The surface this nanobody covers is mostly helical, mixing exposed leucine, valine and methionine side chains with charged and polar ones, and it extends onto a short loop and a neighboring strand. It belongs to a bacterial ABM domain-containing protein.

Target: MLVVNRFRVPLEEGETFRAELETAHVALAACVGYVDGEIGRNVDEPGLWVLTTRWENVGSYRRALSSYDVKLRAVMVLSRAIEEPSAYEPAGPGTTLNIESTRSLG

Starting nanobody: QLQLVESGGGLVQAGGSLRLSCTASGSPFAMGWFRQGPGKEREFVAYINLLDGSTYYADSVKGRFTISRDNAKNTLYLQMNSLKSEDTAVYYCAAYDDDIPWKEVWGKGTRVTVSS

A model of the two together, with the target as the first chain:
């Protein structure tokens, strides 16, 4: 599954935010079921940042967010994300769509 | 079911002080304050991790605002000193529950107006 978090950060805070986001990413990357991820910054709006992560399934992602290290090291940064739905099931060729109705925000 | 009730907003002169409170009905692992000024997006103000007591502040409020908690009352505070007109906003309490750690729980907000 794919998780996309976007952040709007003042330009002058960019280096501090980069370090904080990297710390959050490291904590997530240590969790069971993490596949890969990347930190990016928008090429047209340099105050707009993104953290993309991939997980084996939604359960592994949600268990990661419940872990002590992630709550301690990552949730502060993730809480600053733009308020929007962040978790996506794979929908490329050869996938089965498993979500058939609107769920709780998350 | 985690619920949040903010209080303490009001009208204050620039240079003045105000203290916001947020009472949680459950046991969150972290809490924070966010604000939304007129015509602006909601922005981060301050955050406390209740697991270790660590605190974090937006650069715009460092040295002027202090986040703290009273564990006995399950209450979060934001002490706001040296207030500026730019601090005028609706202030929202947020909390992070173990049951749904990927989703913030929000209060209804309390309005702060800083007059020049």
């Amino acid at each position: 599954m794919l998780v996309v978090n976007r952040f709007r950060v003042p330009l002058e805070e960019g280096e501090t935010f980069r370090a904080e986001l990297e710390t959050a990413h490291v904590a997530l990357a240590a969790c069971v079921g993490y596949v890969d991820g990347e930190i990016g910054r928008n090429v047209d709006e340099p105050g707009l940042w993104v953290l993309t992560t991939r997980w084996e399934n939604v359960g592994s992602y949600r268990r990661a967010l419940s872990s002590y290290d992630v709550k301690l090291r990552a949730v502060m940064v993730l809480s600053r994300a733009i308020e929007e739905p962040s978790a996506y099931e794979p929908a490329g060729p050869g996938t089965t769509l498993n979500i058939e109705s609107t769920r709780s925000l998350g | 079911q985690l619920q949040l009730v903010e209080s303490g907003g009001g009208l204050v002169q620039a240079g003045g002080s105000l203290r916001l409170s947020c009472t949680a009905s459950g046991s969150p692992f972290a809490m924070g304050w966010f604000r939304q000024g007129p015509g602006k997006e909601r922005e981060f103000v301050a955050y406390i991790n209740l697991l270790d007591g660590s605190t974090y502040y937006a650069d715009s409020v460092k040295g002027r605002f202090t986040i703290s908690r009273d564990n006995a009352k399950n209450t979060l505070y934001l002490q706001m000193n040296s207030l500026k007109s730019e601090d005028t906003a609706v202030y929202y309490c947020a909390a992070y529950d173990d049951d749904i750690p990927w989703k913030e729980v929000w209060g209804k907000g309390t309005r702060v107006t800083v007059s020049s």

Every structure and every shift in binding described here comes from prediction, not measurement. Residues are numbered sequentially along each chain, without an antibody numbering scheme. Each variant alters the working design, meaning the best nanobody so far.

## Tyr96→Phe

Binder Tyr96, in the CDR3 loop, rests against target Val75 and Ser79. Does its hydroxyl matter?

Result: The change is computed to be neutral and is not kept. Phenylalanine retains both contacts, suggesting that the hydroxyl adds little.

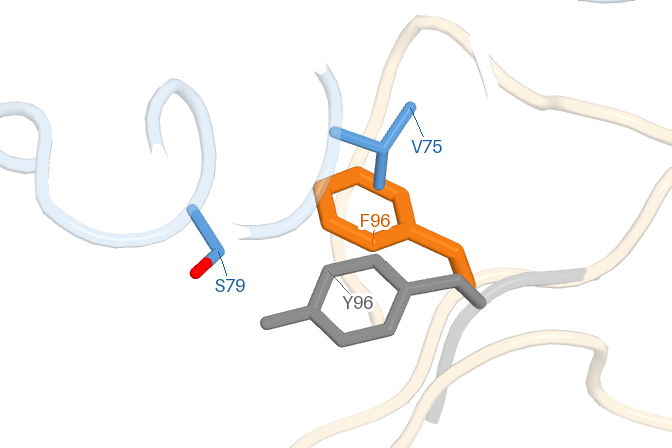
Tyr96→Phe beside target Val75 and Ser79, with the old side chain gray, the new one orange and target residues blue. Dashes in these pictures mark polar contacts in a single prediction; only those that persist from model to model count as bonds in the text.

## Phe29→Lys/Asn49→Val

In the binder's CDR1, Phe29 touches target Lys71 and Val75. In its CDR2, Asn49 hydrogen-bonds to the target backbone at Lys71 and Leu72. What do lysine and valine do here?

Result: The pair is computed to be strongly unfavorable, and no reliable pose emerges. Valine cannot make those hydrogen bonds, and lysine may repel target Lys71; either could be responsible.

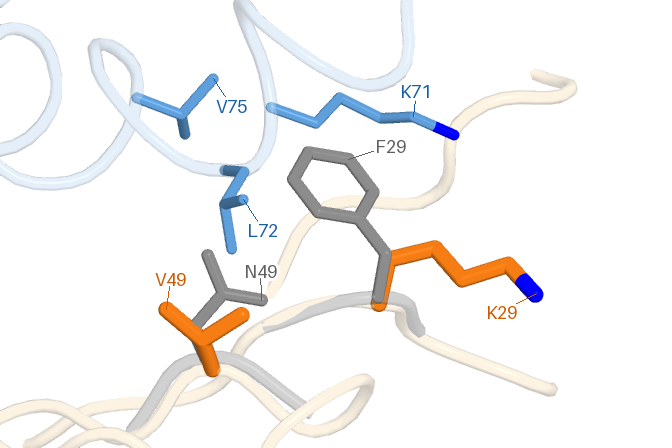
Phe29→Lys/Asn49→Val, laid onto the earlier pose, near target Lys71, Leu72 and Val75.

## Tyr96→Arg/Trp102→Tyr

Binder Tyr96 meets target Val75 and Ser79, while binder Trp102 lies against target Arg62 and Leu65. How does CDR3 take an arginine and a smaller ring?

Result: This variant is computed to be highly unfavorable and cannot be placed with confidence. The added charge or the lost ring surface might be the cause.

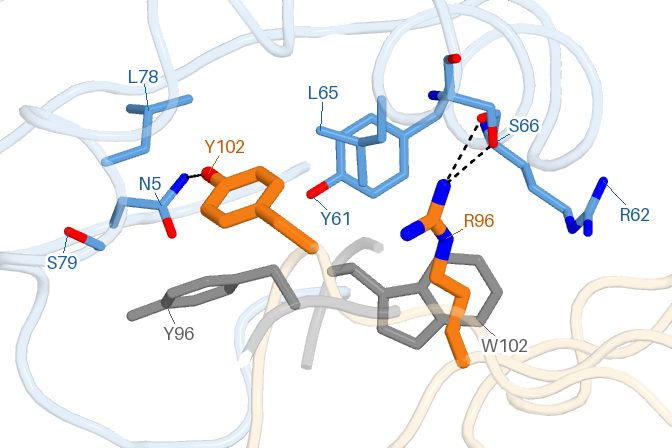
Tyr96→Arg/Trp102→Tyr near target Arg62, Leu65 and Ser79.

## Tyr56→Trp/Pro101→Arg

Binder Tyr56, at the end of CDR2, covers target Met76, and binder Pro101 sits against target Leu65 and Ser66. What if both grow?

Result: Together they are computed to be unfavorable. Tryptophan still covers Met76, but the new arginine approaches target Arg62, which loses its contact with binder Trp102. Repulsion is a plausible contributor.

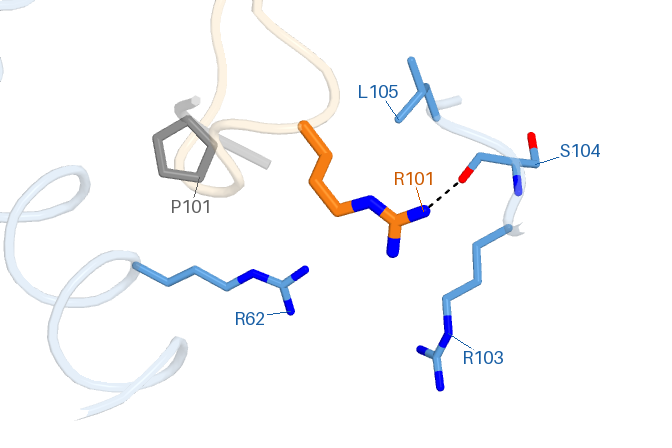
Pro101→Arg near target Arg62 and Leu105, with the old binder laid onto the new pose.

## Asp98→Arg

Binder Asp98, in CDR3, forms a salt bridge with target Lys71. What does reversing its charge do?

Result: The reversal is computed to be strongly unfavorable, leaving no dependable pose. It probably turns an attraction into a repulsion.

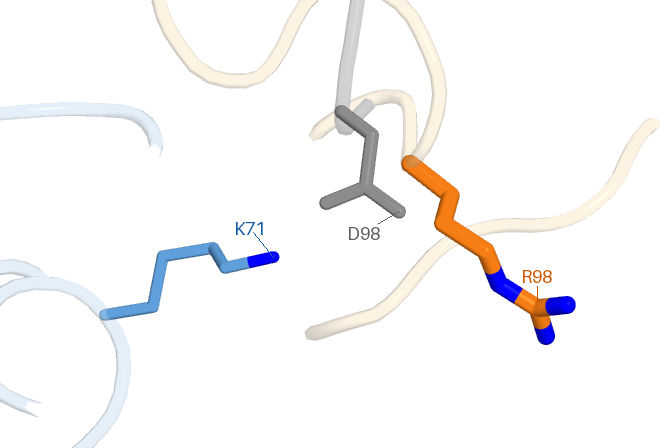
Asp98→Arg, laid onto the earlier pose, beside target Lys71.

## Tyr47→Leu

At the edge of CDR2, binder Tyr47 touches target Met76 and hydrogen-bonds to its backbone. How does leucine compare?

Result: It is computed to be about neutral, so tyrosine stays. Leucine only grazes target Val75 and Ser79. Binder Trp102 gains contacts with target Val75 and Leu78 while binder Pro101 loses its own, so gains and losses may cancel.

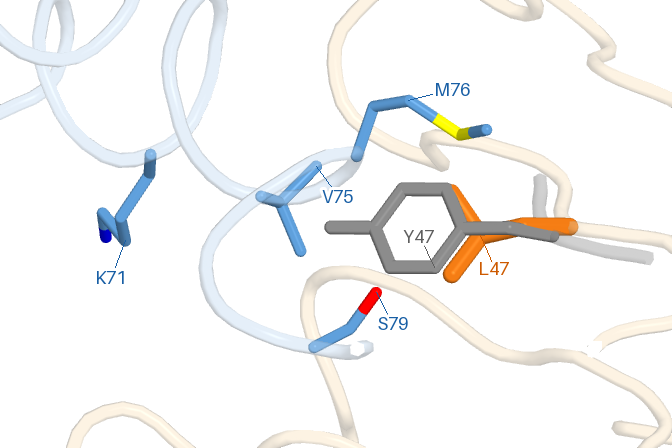
Tyr47→Leu near target Val75, Met76 and Ser79.

## Tyr56→Asp

The ring of binder Tyr56 lies on target Met76. What happens with a short acid in its place?

Result: Aspartate is computed to be highly unfavorable, with no trustworthy pose. Methionine's greasy side chain likely suits an aromatic partner much better than a charge that prefers water.

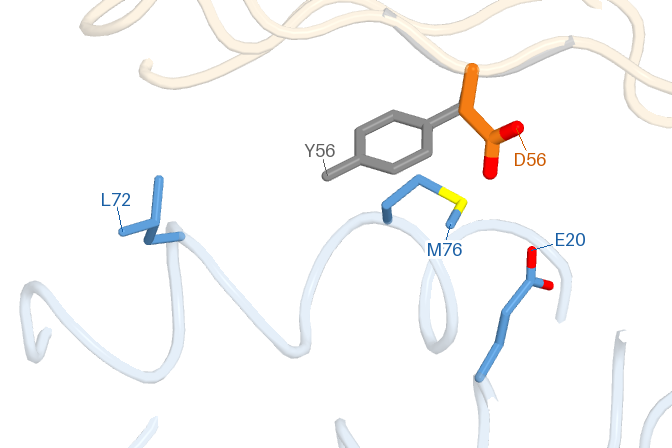
Tyr56→Asp, laid onto the earlier pose, near target Glu20, Leu72 and Met76.

## Tyr47→Asn

Binder Tyr47 uses a bulky side chain to reach the backbone of target Met76. How does a small amide fare?

Result: Asparagine is computed to be favorable and enters the working design. It keeps the Met76 interactions and adds a hydrogen bond to target Ser79, while binder Trp106 gains one to target Glu83. These extra bonds may explain its advantage over tyrosine and leucine.

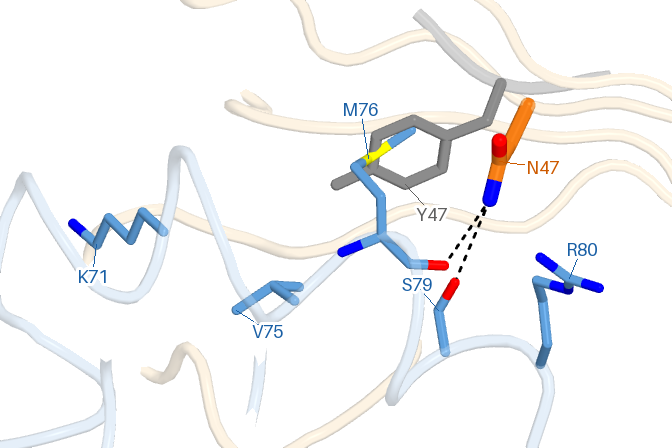
Tyr47→Asn near target Met76, Ser79 and Arg80.

## Ser54→Arg/Glu104→Arg

Binder Ser54, in CDR2, has no lasting target contact, and binder Glu104, in CDR3, only brushes target Ser79. What do two arginines do?

Result: The pair is computed to be favorable, and both are carried forward. Arg54 hydrogen-bonds to the backbone of target Leu72. Arg104 bonds to the target backbone at Ser79 and Ala81 and takes over from binder Arg42 in a salt bridge with target Glu83. Arginine's reach and charge seem to suit this loop, though neither change is tested alone.

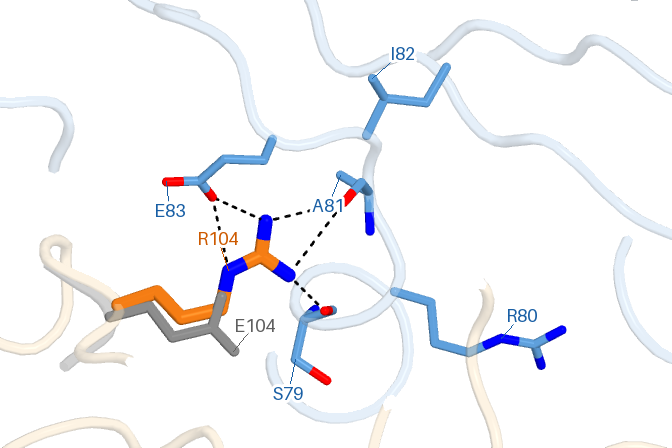
Glu104→Arg near target Ser79, Ala81 and Glu83.

## Phe29→Arg/Asp98→Ser

Binder Phe29 and Asp98 both engage target Lys71, through packing and charge respectively. Can arginine and serine take their places?

Result: The combination is computed to be strongly unfavorable. Arg29 loses target Val75 and puts positive charge beside Lys71, while Ser98 makes no stable contact. Repulsion has probably replaced the salt bridge.

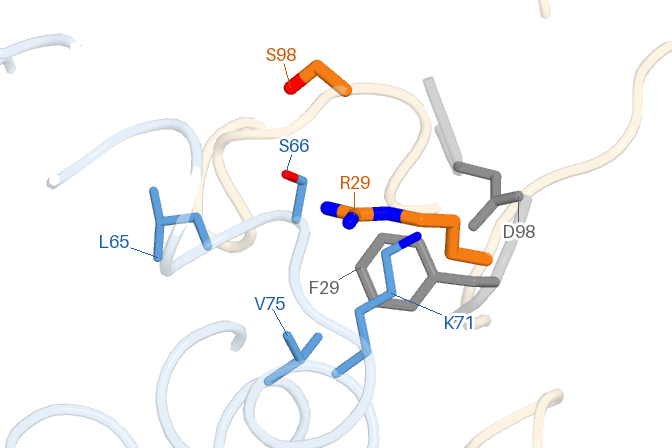
Phe29→Arg/Asp98→Ser near target Lys71 and Val75.

## Asn47→Tyr/Trp102→Tyr

Binder Asn47 bonds to target Met76 and Ser79, and binder Trp102 leans on target Arg62. What if both become tyrosine?

Result: This is computed to be highly unfavorable. Tyr102 touches target Arg62 and Leu65, but Tyr47 gives up the Ser79 bond. Undoing the earlier gain likely contributes, while the smaller ring's share is unclear.

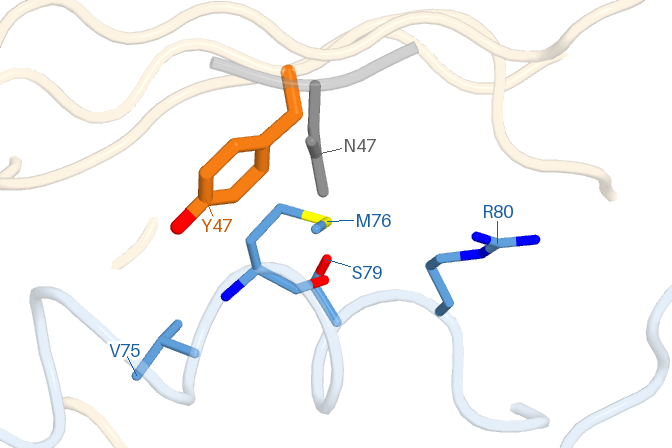
Asn47→Tyr near target Met76 and Ser79.

## Lys103→Ile

Binder Lys103, in CDR3, touches the target's last residue, Gly106. How does a branched, nonpolar side chain behave here?

Result: Isoleucine is computed to be strongly unfavorable. It scarcely reaches target Glu83, the pose shifts, and binder Trp102 leaves target Arg62. Lysine may help position the loop, since its direct contact hardly explains so large an effect.

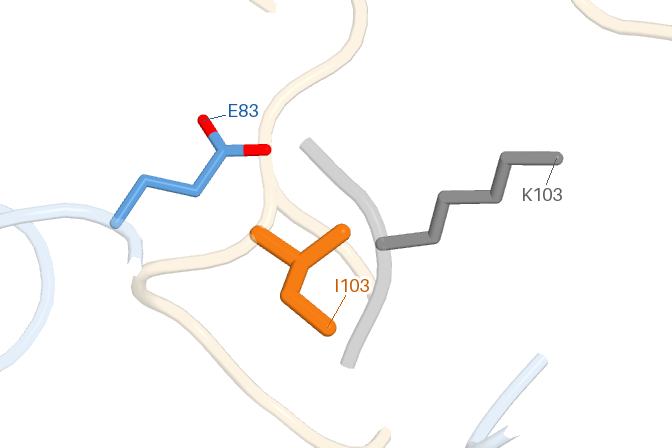
Lys103→Ile near target Glu83, with the old binder laid onto the new pose.

## Pro101→Gly/Arg104→Gln

Binder Pro101 contacts target Leu65 and Ser66, and binder Arg104 holds target Ser79, Ala81 and Glu83. What follows from more flexibility and less charge?

Result: The variant is computed to be unfavorable. Glycine only skims Leu65, and glutamine keeps just the Ser79 backbone bond. Both lost packing and the missing salt bridge could matter.

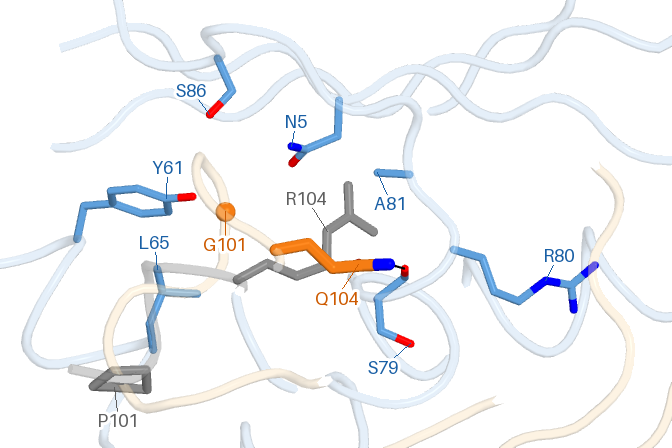
Pro101→Gly/Arg104→Gln near target Leu65, Ser79 and Ala81.

## Pro101→Ala

Can alanine stand in for binder Pro101 against target Leu65 and Ser66?

Result: This single change is computed to be unfavorable. Alanine makes only glancing contact, binder Trp102 loses target Arg62, and binder Arg104 loses its salt bridge. Proline's rigid ring may therefore organize its neighbors.

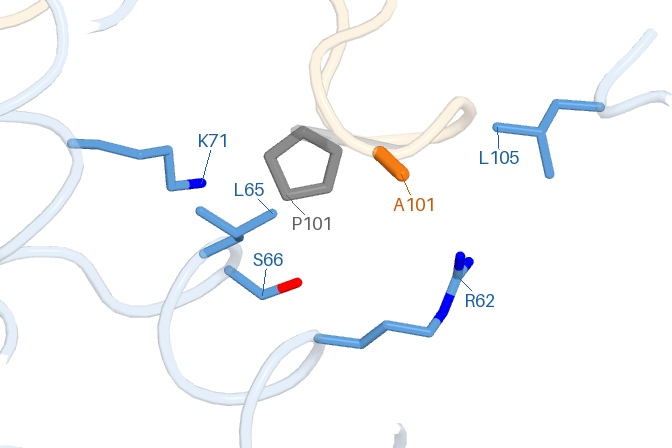
Pro101→Ala near target Arg62, Leu65 and Ser66.

## Asn47→Ser/Pro101→Gly

Binder Asn47 bonds to target Met76 and Ser79, while binder Pro101 meets target Leu65 and Ser66. What if both shrink?

Result: The pair is computed to be highly unfavorable. Serine loses both hydrogen bonds, perhaps because it is too short, and glycine has no lasting contact. The damage cannot be assigned to either alone.

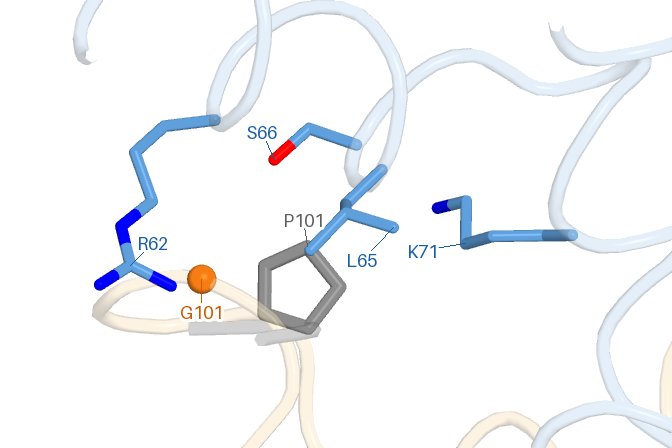
Pro101→Gly near target Arg62, Leu65 and Ser66.

## Tyr96→Gln

Binder Tyr96 still rests on target Val75 and Ser79. What does swapping its ring for a flexible amide do?

Result: Glutamine is computed to be favorable and joins the working design. It touches those residues only lightly, while binder Arg104 now settles against Ser79. Less crowding is one possibility, but the contacts do not clearly explain the gain.

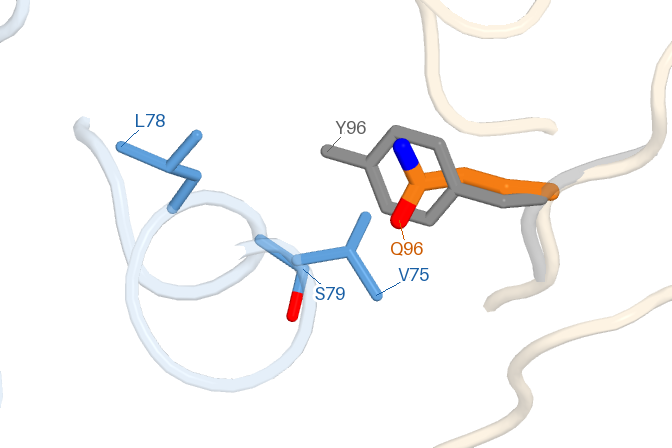
Tyr96→Gln near target Val75, Leu78 and Ser79.

## Asn49→Trp

Binder Asn49 hydrogen-bonds to the backbone of target Lys71 and touches target Met76. How does a large aromatic fit?

Result: Tryptophan is computed to be strongly unfavorable. It reaches target Val75, Met76 and Ser79 but loses the backbone bond. The pose shifts, and binder Phe34 and Phe44 leave target Arg80, suggesting that the ring is too bulky for the original fit.

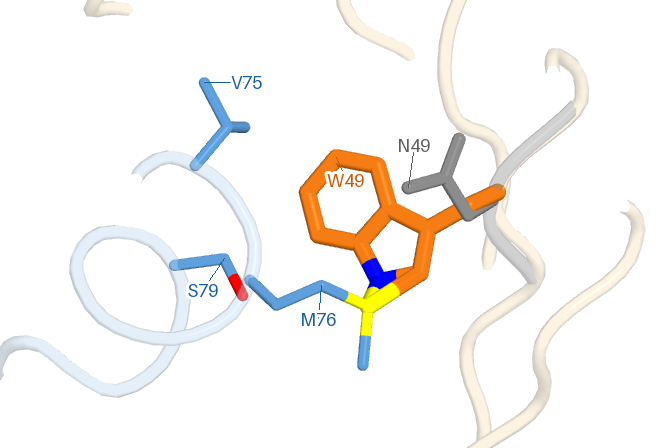
Asn49→Trp near target Val75, Met76 and Ser79, with the old binder laid onto the new pose.

## What this target wants

The best design carries Tyr47→Asn/Ser54→Arg/Tyr96→Gln/Glu104→Arg. Its interface is confidently modelled, and its binding is computed to be far more favorable than the starting nanobody's.

Final nanobody: QLQLVESGGGLVQAGGSLRLSCTASGSPFAMGWFRQGPGKEREFVANINLLDGRTYYADSVKGRFTISRDNAKNTLYLQMNSLKSEDTAVYYCAAQDDDIPWKRVWGKGTRVTVSS

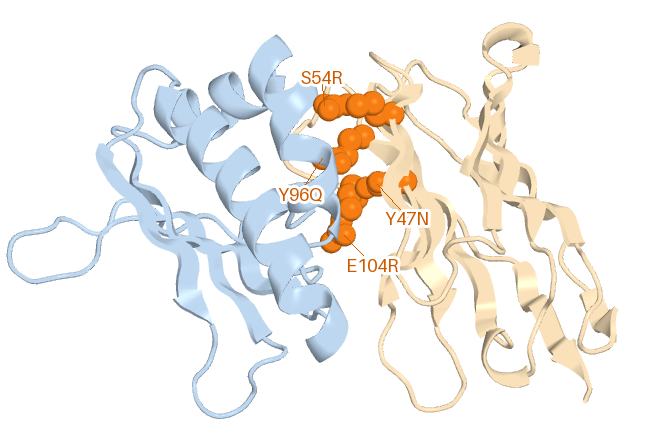
The final complex, with the target pale blue, the binder pale orange and the changed side chains as orange spheres.

Along the target's helical surface, the predictions favor binder Phe29 against Lys71 and Val75, acidic binder Asp98 opposite Lys71, and an aromatic ring at binder position 56 over Met76. They prefer compact, hydrogen-bonding asparagines at binder positions 47 and 49. In CDR3 they favor Gln96, rigid Pro101 and Lys103, along with Arg104 reaching target Glu83, although that arginine's benefit appears only in company with binder Arg54.

The predictions argue against positive charge near target Lys71 or Arg62, an acid facing target Met76, a bulky ring at binder position 49, and loosening CDR3 by removing its proline.